Designing a minibinder against Helicobacter ClpB

The target is the chaperone ClpB from Helicobacter.

Target sequence: MNYGLVMELQMIKVIFLEEQAKNAKRISQLDKAIRLCVSQEDAKGAKATRMEQAEYLKWDNLCNRMLMILNRKIRRLGEKDNG

Starting binder: MSRARPSSRRERRESLRRLLRGARPVLRALQAIVRLGDPDPDGEEDEAYIAQALRELERAEARVAR

Structure prediction before any mutation:
Amino acid sequence: MNYGLVMELQMIKVIFLEEQAKNAKRISQLDKAIRLCVSQEDAKGAKATRMEQAEYLKWDNLCNRMLMILNRKIRRLGEKDNG
Amino acid sequence: MSRARPSSRRERRESLRRLLRGARPVLRALQAIVRLGDPDPDGEEDEAYIAQALRELERAEARVAR
Repeated sequence: MNYGLVMELQMIKVIFLEEQAKNAKRISQLDKAIRLCVSQEDAKGAKATRMEQAEYLKWDNLCNRMLMILNRKIRRLGEKDNG
Repeated sequence: MSRARPSSRRERRESLRRLLRGARPVLRALQAIVRLGDPDPDGEEDEAYIAQALRELERAEARVAR
């Protein structure tokens, strides 16, 4: 019976989605900070903030790929119950 | 709305350390689940990708710890 494994995968999927939500908030906050640095002609601050944002964007991309793996695994488990 | 100012070097390092620390248990949980399932055509590639992601995470953690 694949119900238990599917449920565990769904729980892990929720964890990745929660991480993405936190990342989206931080990416948005950093974007606002970048715009503030630019409006104040603070080039060094803008560059440093863009570098920080880049790390959050890398993690967001990783979460997307992990979600793709999770979705594929869940789909394959569902396909095995034909008949 | 909080003050939207650039982070200091210390704040940036702590923020990134916190991000990377949270990512590790999630990747390990996914690794465990991929290993527990029945073999599938993509299973070995998924496991290799997750292992590589964990190695890259470790390198990033080391960079921000210094």

Every structure and binding outcome here is a computed prediction, with no experimental measurement behind it.

1. Problem: Is the starting binder improved by P6S and A53T? Solution: It appears not; predicted binding hardly changes. In a binder loop, Pro6 rests against the target's Cys37, while serine finds no lasting partner. In binder helix 2, Thr53 meets the target's Leu62 just as alanine does, although the binder's Tyr49 loses touch with that leucine. The lost contacts seem to cost little. The starting design stays.

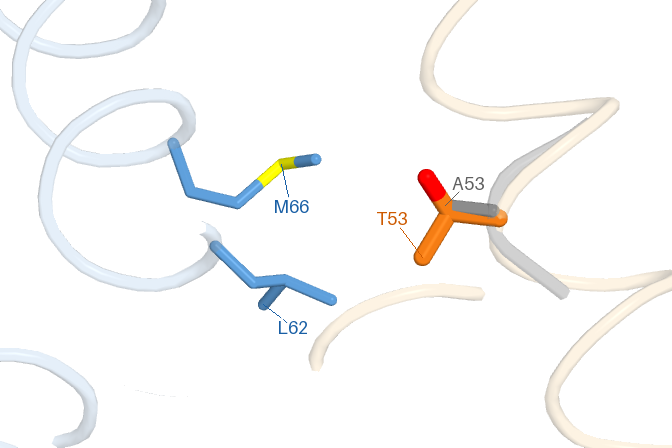
The A53T swap, with the old side chain in gray, the new one in orange, and target residues Leu62 and Met66 in blue. In every panel, a dashed line is a polar contact in that particular model; the text counts only contacts that most of the models share.

2. Problem: What is the effect of A23W and D46E on binding? Solution: Neutral, by prediction. In binder helix 1, Ala23 touches only the target's Trp59, whereas tryptophan also reaches Phe16, Glu19 and Cys63. In helix 2, Glu46 keeps the aspartate's contacts with target Ile69 and Arg72 and adds a salt bridge to Lys73, while binder Asp40 comes away from target Arg76. The added contacts bring no evident benefit, and neither swap is kept.

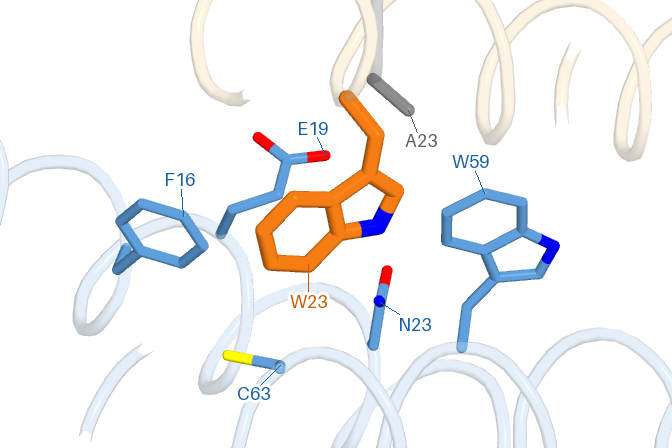
The A23W swap among target residues Phe16, Glu19, Trp59 and Cys63.

3. Problem: Does L30F improve complementarity at the interface? Solution: No, modelled binding is essentially unchanged. Leu30 in binder helix 1 sits against the target's Phe16, Met66 and Leu70, and phenylalanine extends this to Ile12 and Ile69. This hydrophobic patch apparently accepts either an aliphatic or an aromatic side chain. Leucine stays.

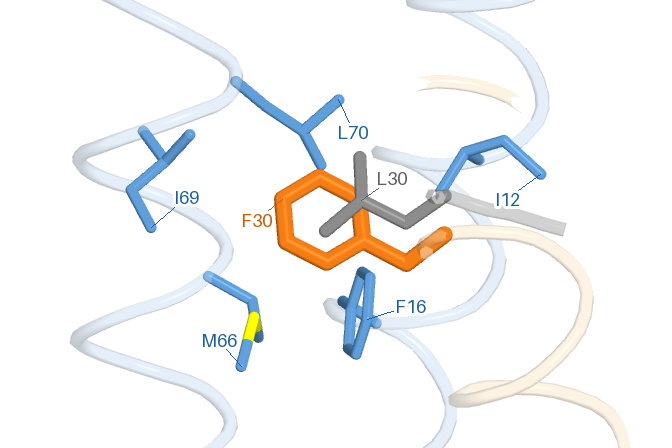
The L30F swap beside target residues Ile12, Phe16, Met66, Ile69 and Leu70.

4. Problem: How does the variant with S15F and A23Y bind, compared with the best design so far? Solution: It is predicted to bind about as well. In binder helix 1, Phe15 trades serine's hydrogen bonds to target Glu52 and Tyr56 for packing against Tyr56. Binder Tyr23 reaches beyond target Trp59 to Phe16 and Glu19, but binder Tyr49 loses target Leu62 and Met66. Gains and losses may cancel, and both swaps are dropped.

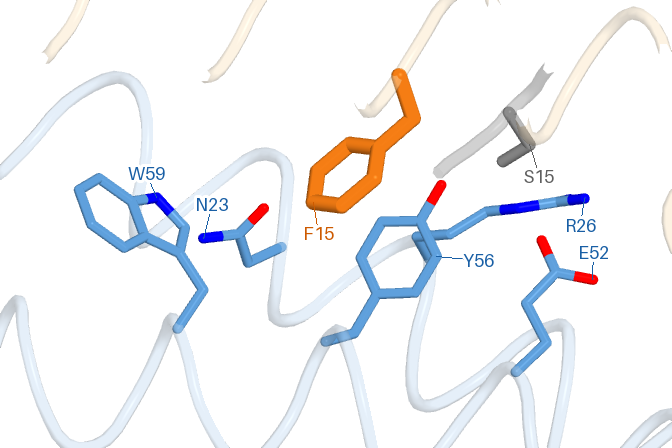
The S15F swap with target residues Arg26, Glu52, Tyr56 and Trp59.

5. Problem: What do R12F and A29T do to affinity for the target? Solution: They have no discernible effect on predicted affinity. Both lie in binder helix 1. Phe12 keeps arginine's contact with target Glu52 and adds Glu55 and Tyr56, including a backbone hydrogen bond to the latter. Ala29 only grazes target Ile12, whereas threonine leans on Glu8. Binder Tyr49 again loses target Leu62. The new partners are mostly acidic and may offer little hydrophobic burial. Neither swap is kept.

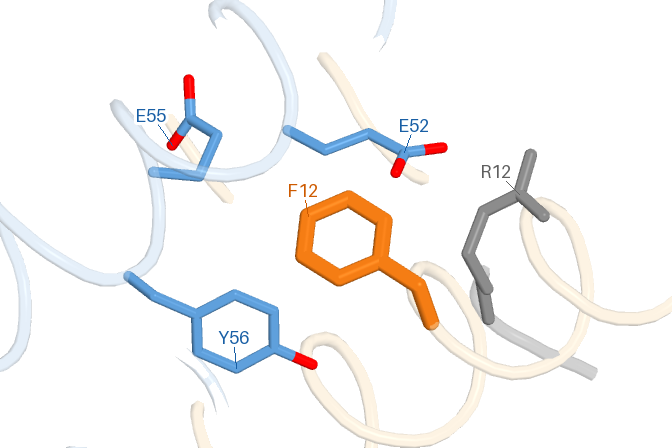
The R12F swap near target residues Glu52, Glu55 and Tyr56, with the old binder laid onto the new pose.

6. Problem: Is the binder improved by L19M? Solution: It appears not; computed binding stays about level. Leu19 in binder helix 1 lies against the target's Tyr56 and Trp59. Methionine keeps Trp59 and exchanges Tyr56 for target Glu19, while binder Arg12 picks up the target's Leu30. A flexible hydrophobic side chain of similar size seems an even trade, so leucine remains.

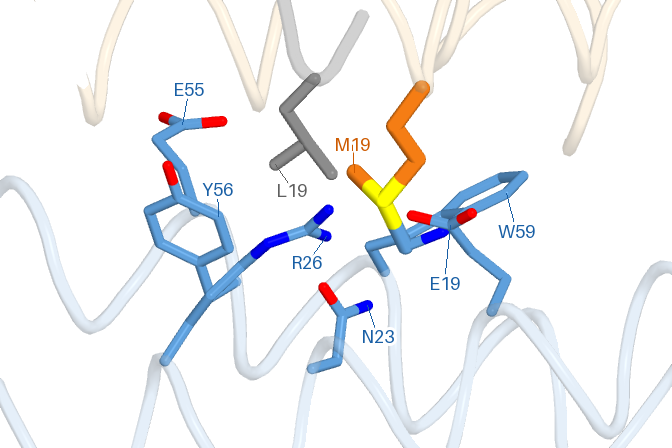
The L19M swap with target residues Glu19, Tyr56 and Trp59.

7. Problem: What is the effect of S15I and D42N? Solution: Neutral, as modelled. Binder Ile15 loses serine's hydrogen bonds and merely brushes the target's Arg26 and Tyr56. In helix 2, Asn42 still lies against target Arg72 but lacks the charge for aspartate's salt bridge. These polar interactions therefore look dispensable here. The starting design still stands.

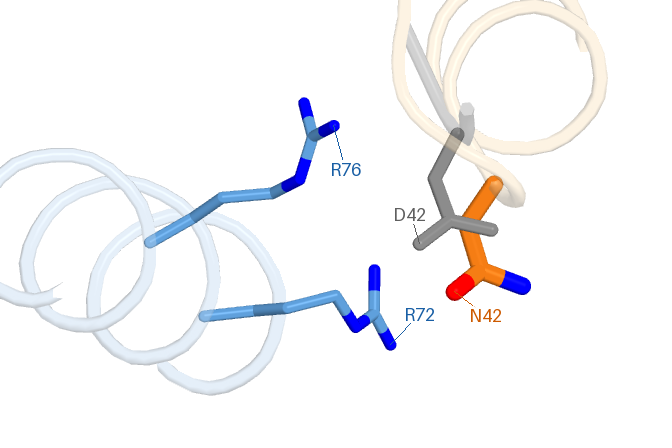
The D42N swap beside target residues Arg72 and Arg76.

8. Problem: Do S15A and A53L make the interface more complementary? Solution: No, predicted binding worsens. The variant cannot be placed reliably on the target, so its contacts are unknown. Alanine removes the hydroxyl that binder Ser15 offers target Glu52 and Tyr56, although steps 4 and 7 tolerate that loss. Leucine at binder position 53 might crowd target Leu62, where the smaller alanine and threonine fit, but neither swap is tested alone. Both are discarded.

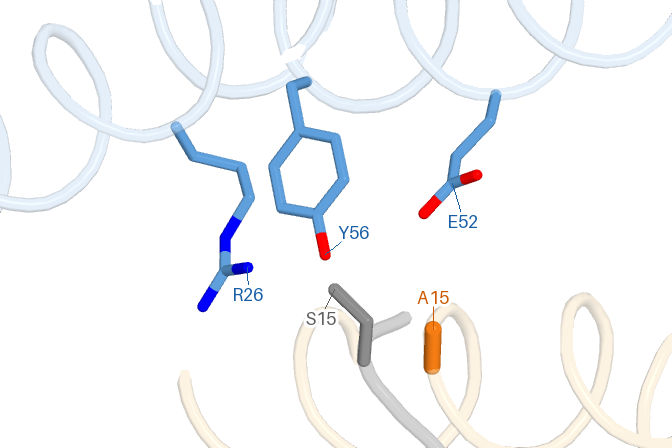
The S15A swap with target residues Arg26, Glu52 and Tyr56.

9. Problem: How does the L57Y variant compare with the best design so far? Solution: It is predicted to bind more tightly. Leu57 in binder helix 2 has no consistent contact with the target, whereas tyrosine reaches the target's Trp59. Its longer, aromatic side chain probably helps helix 2 cover a ring that helix 1 already touches. L57Y is carried forward.

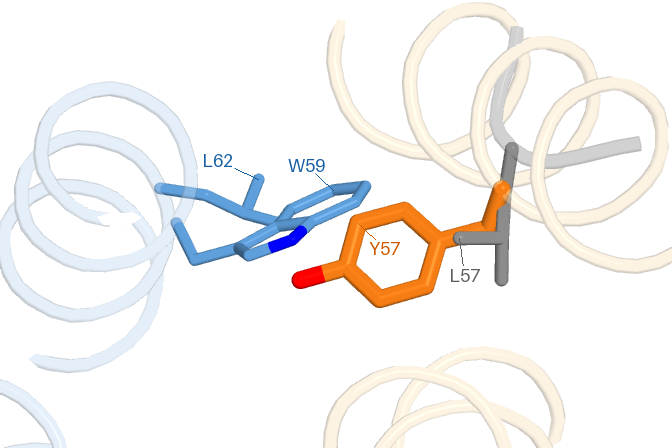
The L57Y swap beside target residues Trp59 and Leu62.

10. Problem: How do L19V and D46V affect affinity? Solution: Predicted affinity falls sharply. No dependable bound structure emerges, so any explanation rests on the old contacts. Valine is shorter than binder Leu19 and may fail to reach target Tyr56 and Trp59. In place of binder Asp46, it cannot form the salt bridge to target Arg72. The tolerated Met19 and Glu46 preserve reach and charge, respectively. Either loss could be responsible, and both swaps are rejected.

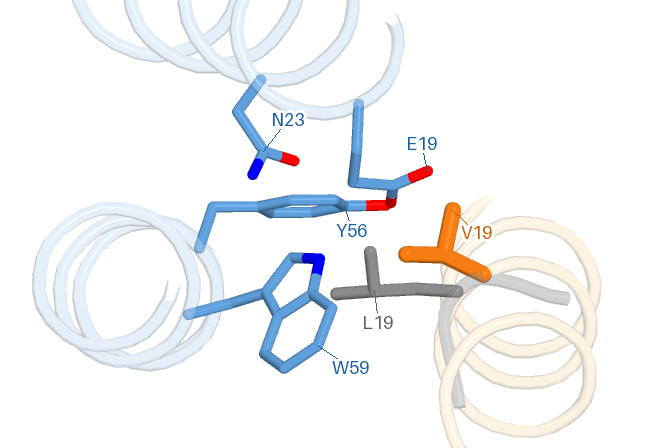
The L19V swap with target residues Glu19, Asn23, Tyr56 and Trp59.

11. Problem: Is the binder improved by V26R and L30F? Solution: It appears so; predicted binding strengthens. In binder helix 1, Val26 touches target Ile12, Ile15 and Phe16. Arginine gives up Ile12, stretches along Ile15, Phe16 and Trp59, and forms a salt bridge with target Glu19, despite the positive Lys22 nearby. Binder Phe30 adds target Phe16 and Ile69 to the Met66 and Leu70 that leucine touches in this design. Since L30F alone is neutral in step 3, arginine is the likelier contributor, though the two may cooperate. Both are kept.

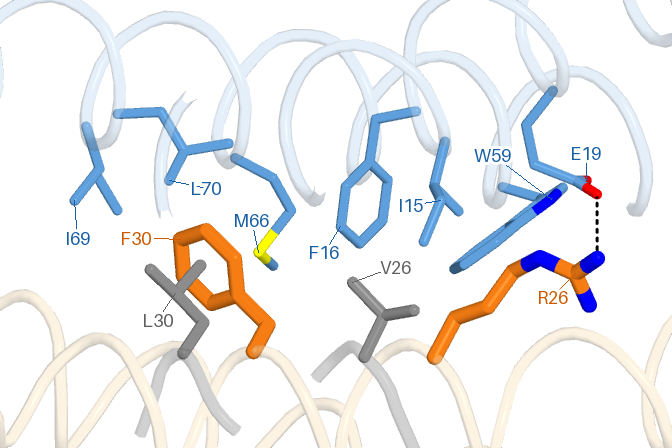
The V26R and L30F swaps among target residues Ile15, Phe16, Glu19, Trp59, Met66, Ile69 and Leu70.

12. Problem: What is the effect of I33F? Solution: Negative, by prediction. Ile33 in binder helix 1 nestles against the target's Glu8, Leu9 and Ile12, while phenylalanine keeps Glu8 and Ile12 but loses Leu9. A flat ring presumably fits this spot less well than a compact, branched side chain. Isoleucine stays.

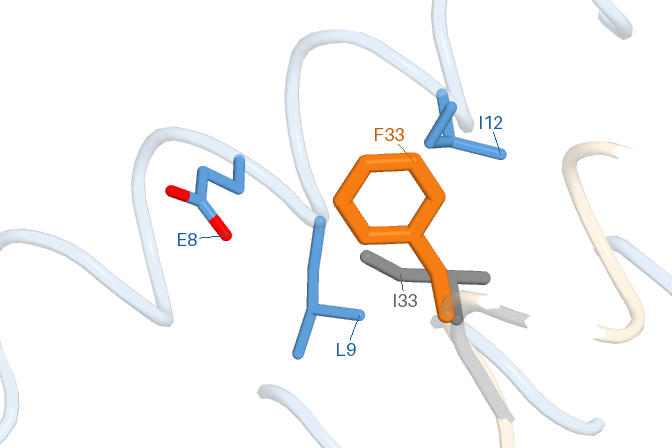
The I33F swap beside target residues Glu8, Leu9 and Ile12.

13. Problem: Do L20Y and E44A improve complementarity with the target? Solution: Yes, modelled binding improves greatly. Leu20 in binder helix 1 has no stable partner, but tyrosine both lies against target Glu55 and hydrogen bonds to it. Position 44 in helix 2 makes no lasting target contact as either residue. Binder Val34 loses a backbone hydrogen bond to target Lys73, and Asp40 its packing against target Arg76. Tyrosine offers the visible explanation, yet Ala44 could help through helix stability or overall charge. Both swaps are carried forward.

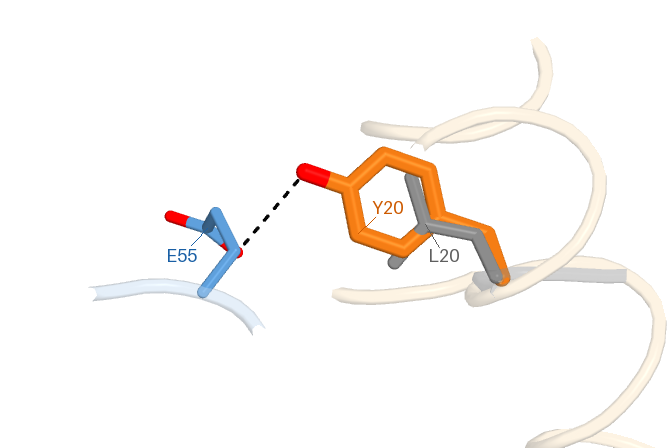
The L20Y swap beside target residue Glu55.

14. Problem: How does the G37A variant bind, relative to the best design so far? Solution: It is expected to bind much the same. In the binder loop between the helices, Gly37 skims target Leu5, and alanine skims both Leu5 and Lys73. Binder Ile33 gains target Leu5 and Asp40 regains Arg76, while binder Ser15 loses its backbone hydrogen bond to target Tyr56. The added methyl seems too peripheral to matter, and glycine remains.

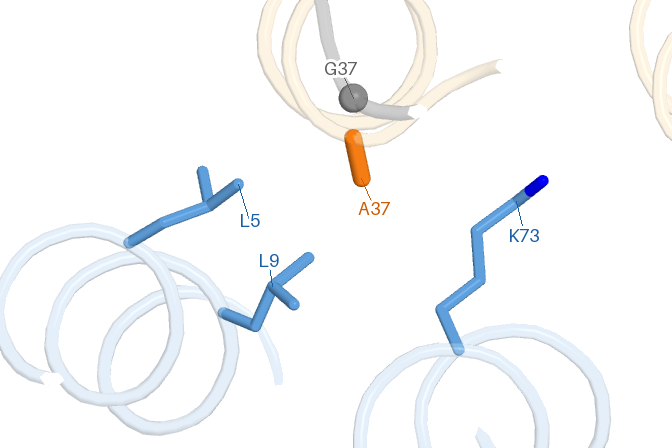
The G37A swap near target residues Leu5, Leu9 and Lys73.

15. Problem: What happens to affinity with R3L and R26K? Solution: Computed affinity shows no clear change. Binder Arg3, in a loop, has only a glancing contact with target Gln29, which leucine loses. Binder Lys26 reproduces arginine's packing and its salt bridge to target Glu19, without the close approach to Lys22. This suggests that either long, positive side chain can serve. Neither swap is kept.

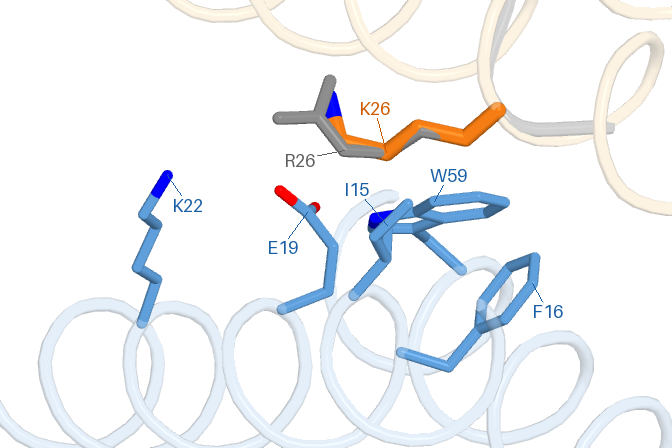
The R26K swap among target residues Ile15, Phe16, Glu19, Lys22 and Trp59.

16. Problem: Is the binder improved by L27M and F30M? Solution: It appears not; predicted binding holds steady. In binder helix 1, Met27 retains target Trp59 and Met66 but loses Leu62. Met30 touches the same target residues as phenylalanine: Phe16, Met66, Ile69 and Leu70. Hydrophobic character seems to matter more here than exact shape. The best design so far is unchanged.

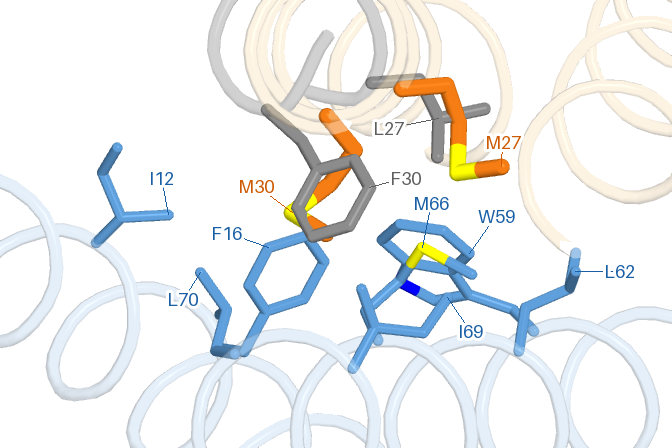
The F30M and L27M swaps with target residues Phe16, Trp59, Leu62, Met66, Ile69 and Leu70.

17. Problem: What is the effect of F30L and Y49F? Solution: Positive, as predicted. Binder Leu30 keeps all of phenylalanine's partners. In helix 2, Tyr49 touches target Leu62 and Arg65, and Phe49 adds Met66 and Ile69. Elsewhere, binder Ile33 gains target Leu70 and Lys73, and binder Leu36 gains a backbone hydrogen bond to Lys73, though a few contacts lapse, including binder Leu27 with target Leu62. Losing the hydroxyl may let the ring settle onto a nonpolar surface. The tolerance of position 30 fits that reading, but Y49F is never tested alone. Both swaps are kept.

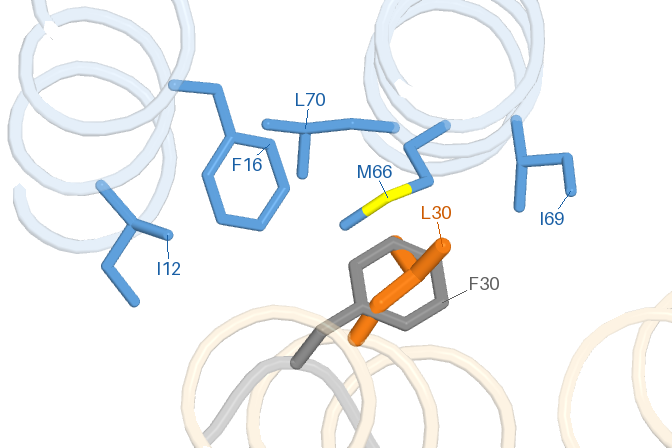
The F30L swap beside target residues Ile12, Phe16, Met66, Ile69 and Leu70.

The best design overall comes from step 17 and is predicted to bind far better than the start, with a confidently modelled interface. It carries L20Y, V26R, E44A, Y49F and L57Y, with position 30 back at leucine.

Final binder: MSRARPSSRRERRESLRRLYRGARPRLRALQAIVRLGDPDPDGAEDEAFIAQALREYERAEARVAR

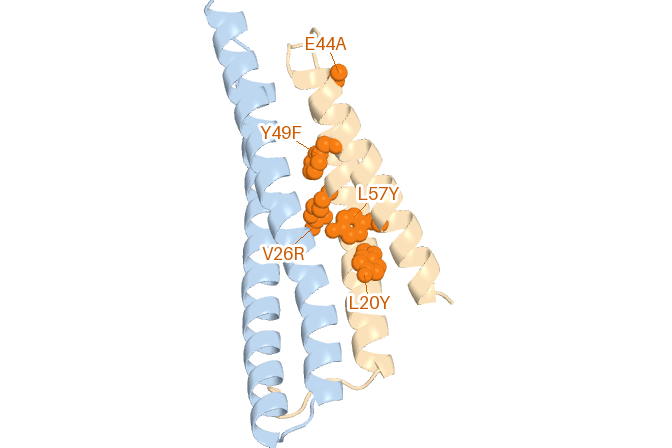
The whole final complex, with the target in pale blue, the binder in pale orange, and side chains that differ from the start as orange spheres.

What, then, does this target want? The predictions favor a hydrophobic binder face over the target's Phe16, Trp59, Leu62, Met66, Ile69 and Leu70. Helix 1 supplies Leu19, Ala23, Leu27 and Leu30, and helix 2 supplies the aromatic Phe49 and Tyr57. Methionine is tolerated at binder positions 19, 27 and 30, while extra bulk at 23 or 30 adds contacts without evident gain. At position 33, isoleucine is preferred to phenylalanine.

Around that face, the favored designs use side chains that both pack and make a polar bond: a long, positive residue at binder position 26 for target Glu19, and tyrosine at 20 for target Glu55, the latter tested only alongside Ala44. Acidic binder residues at 40, 42, 45 and 46 meet the target's Arg65, Arg72 and Arg76, although the charge at 42 seems dispensable, as do the hydrogen bonds of binder Ser15. The predictions argue against pairing alanine at binder position 15 with leucine at 53, and most strongly against replacing both Leu19 and Asp46 with valine.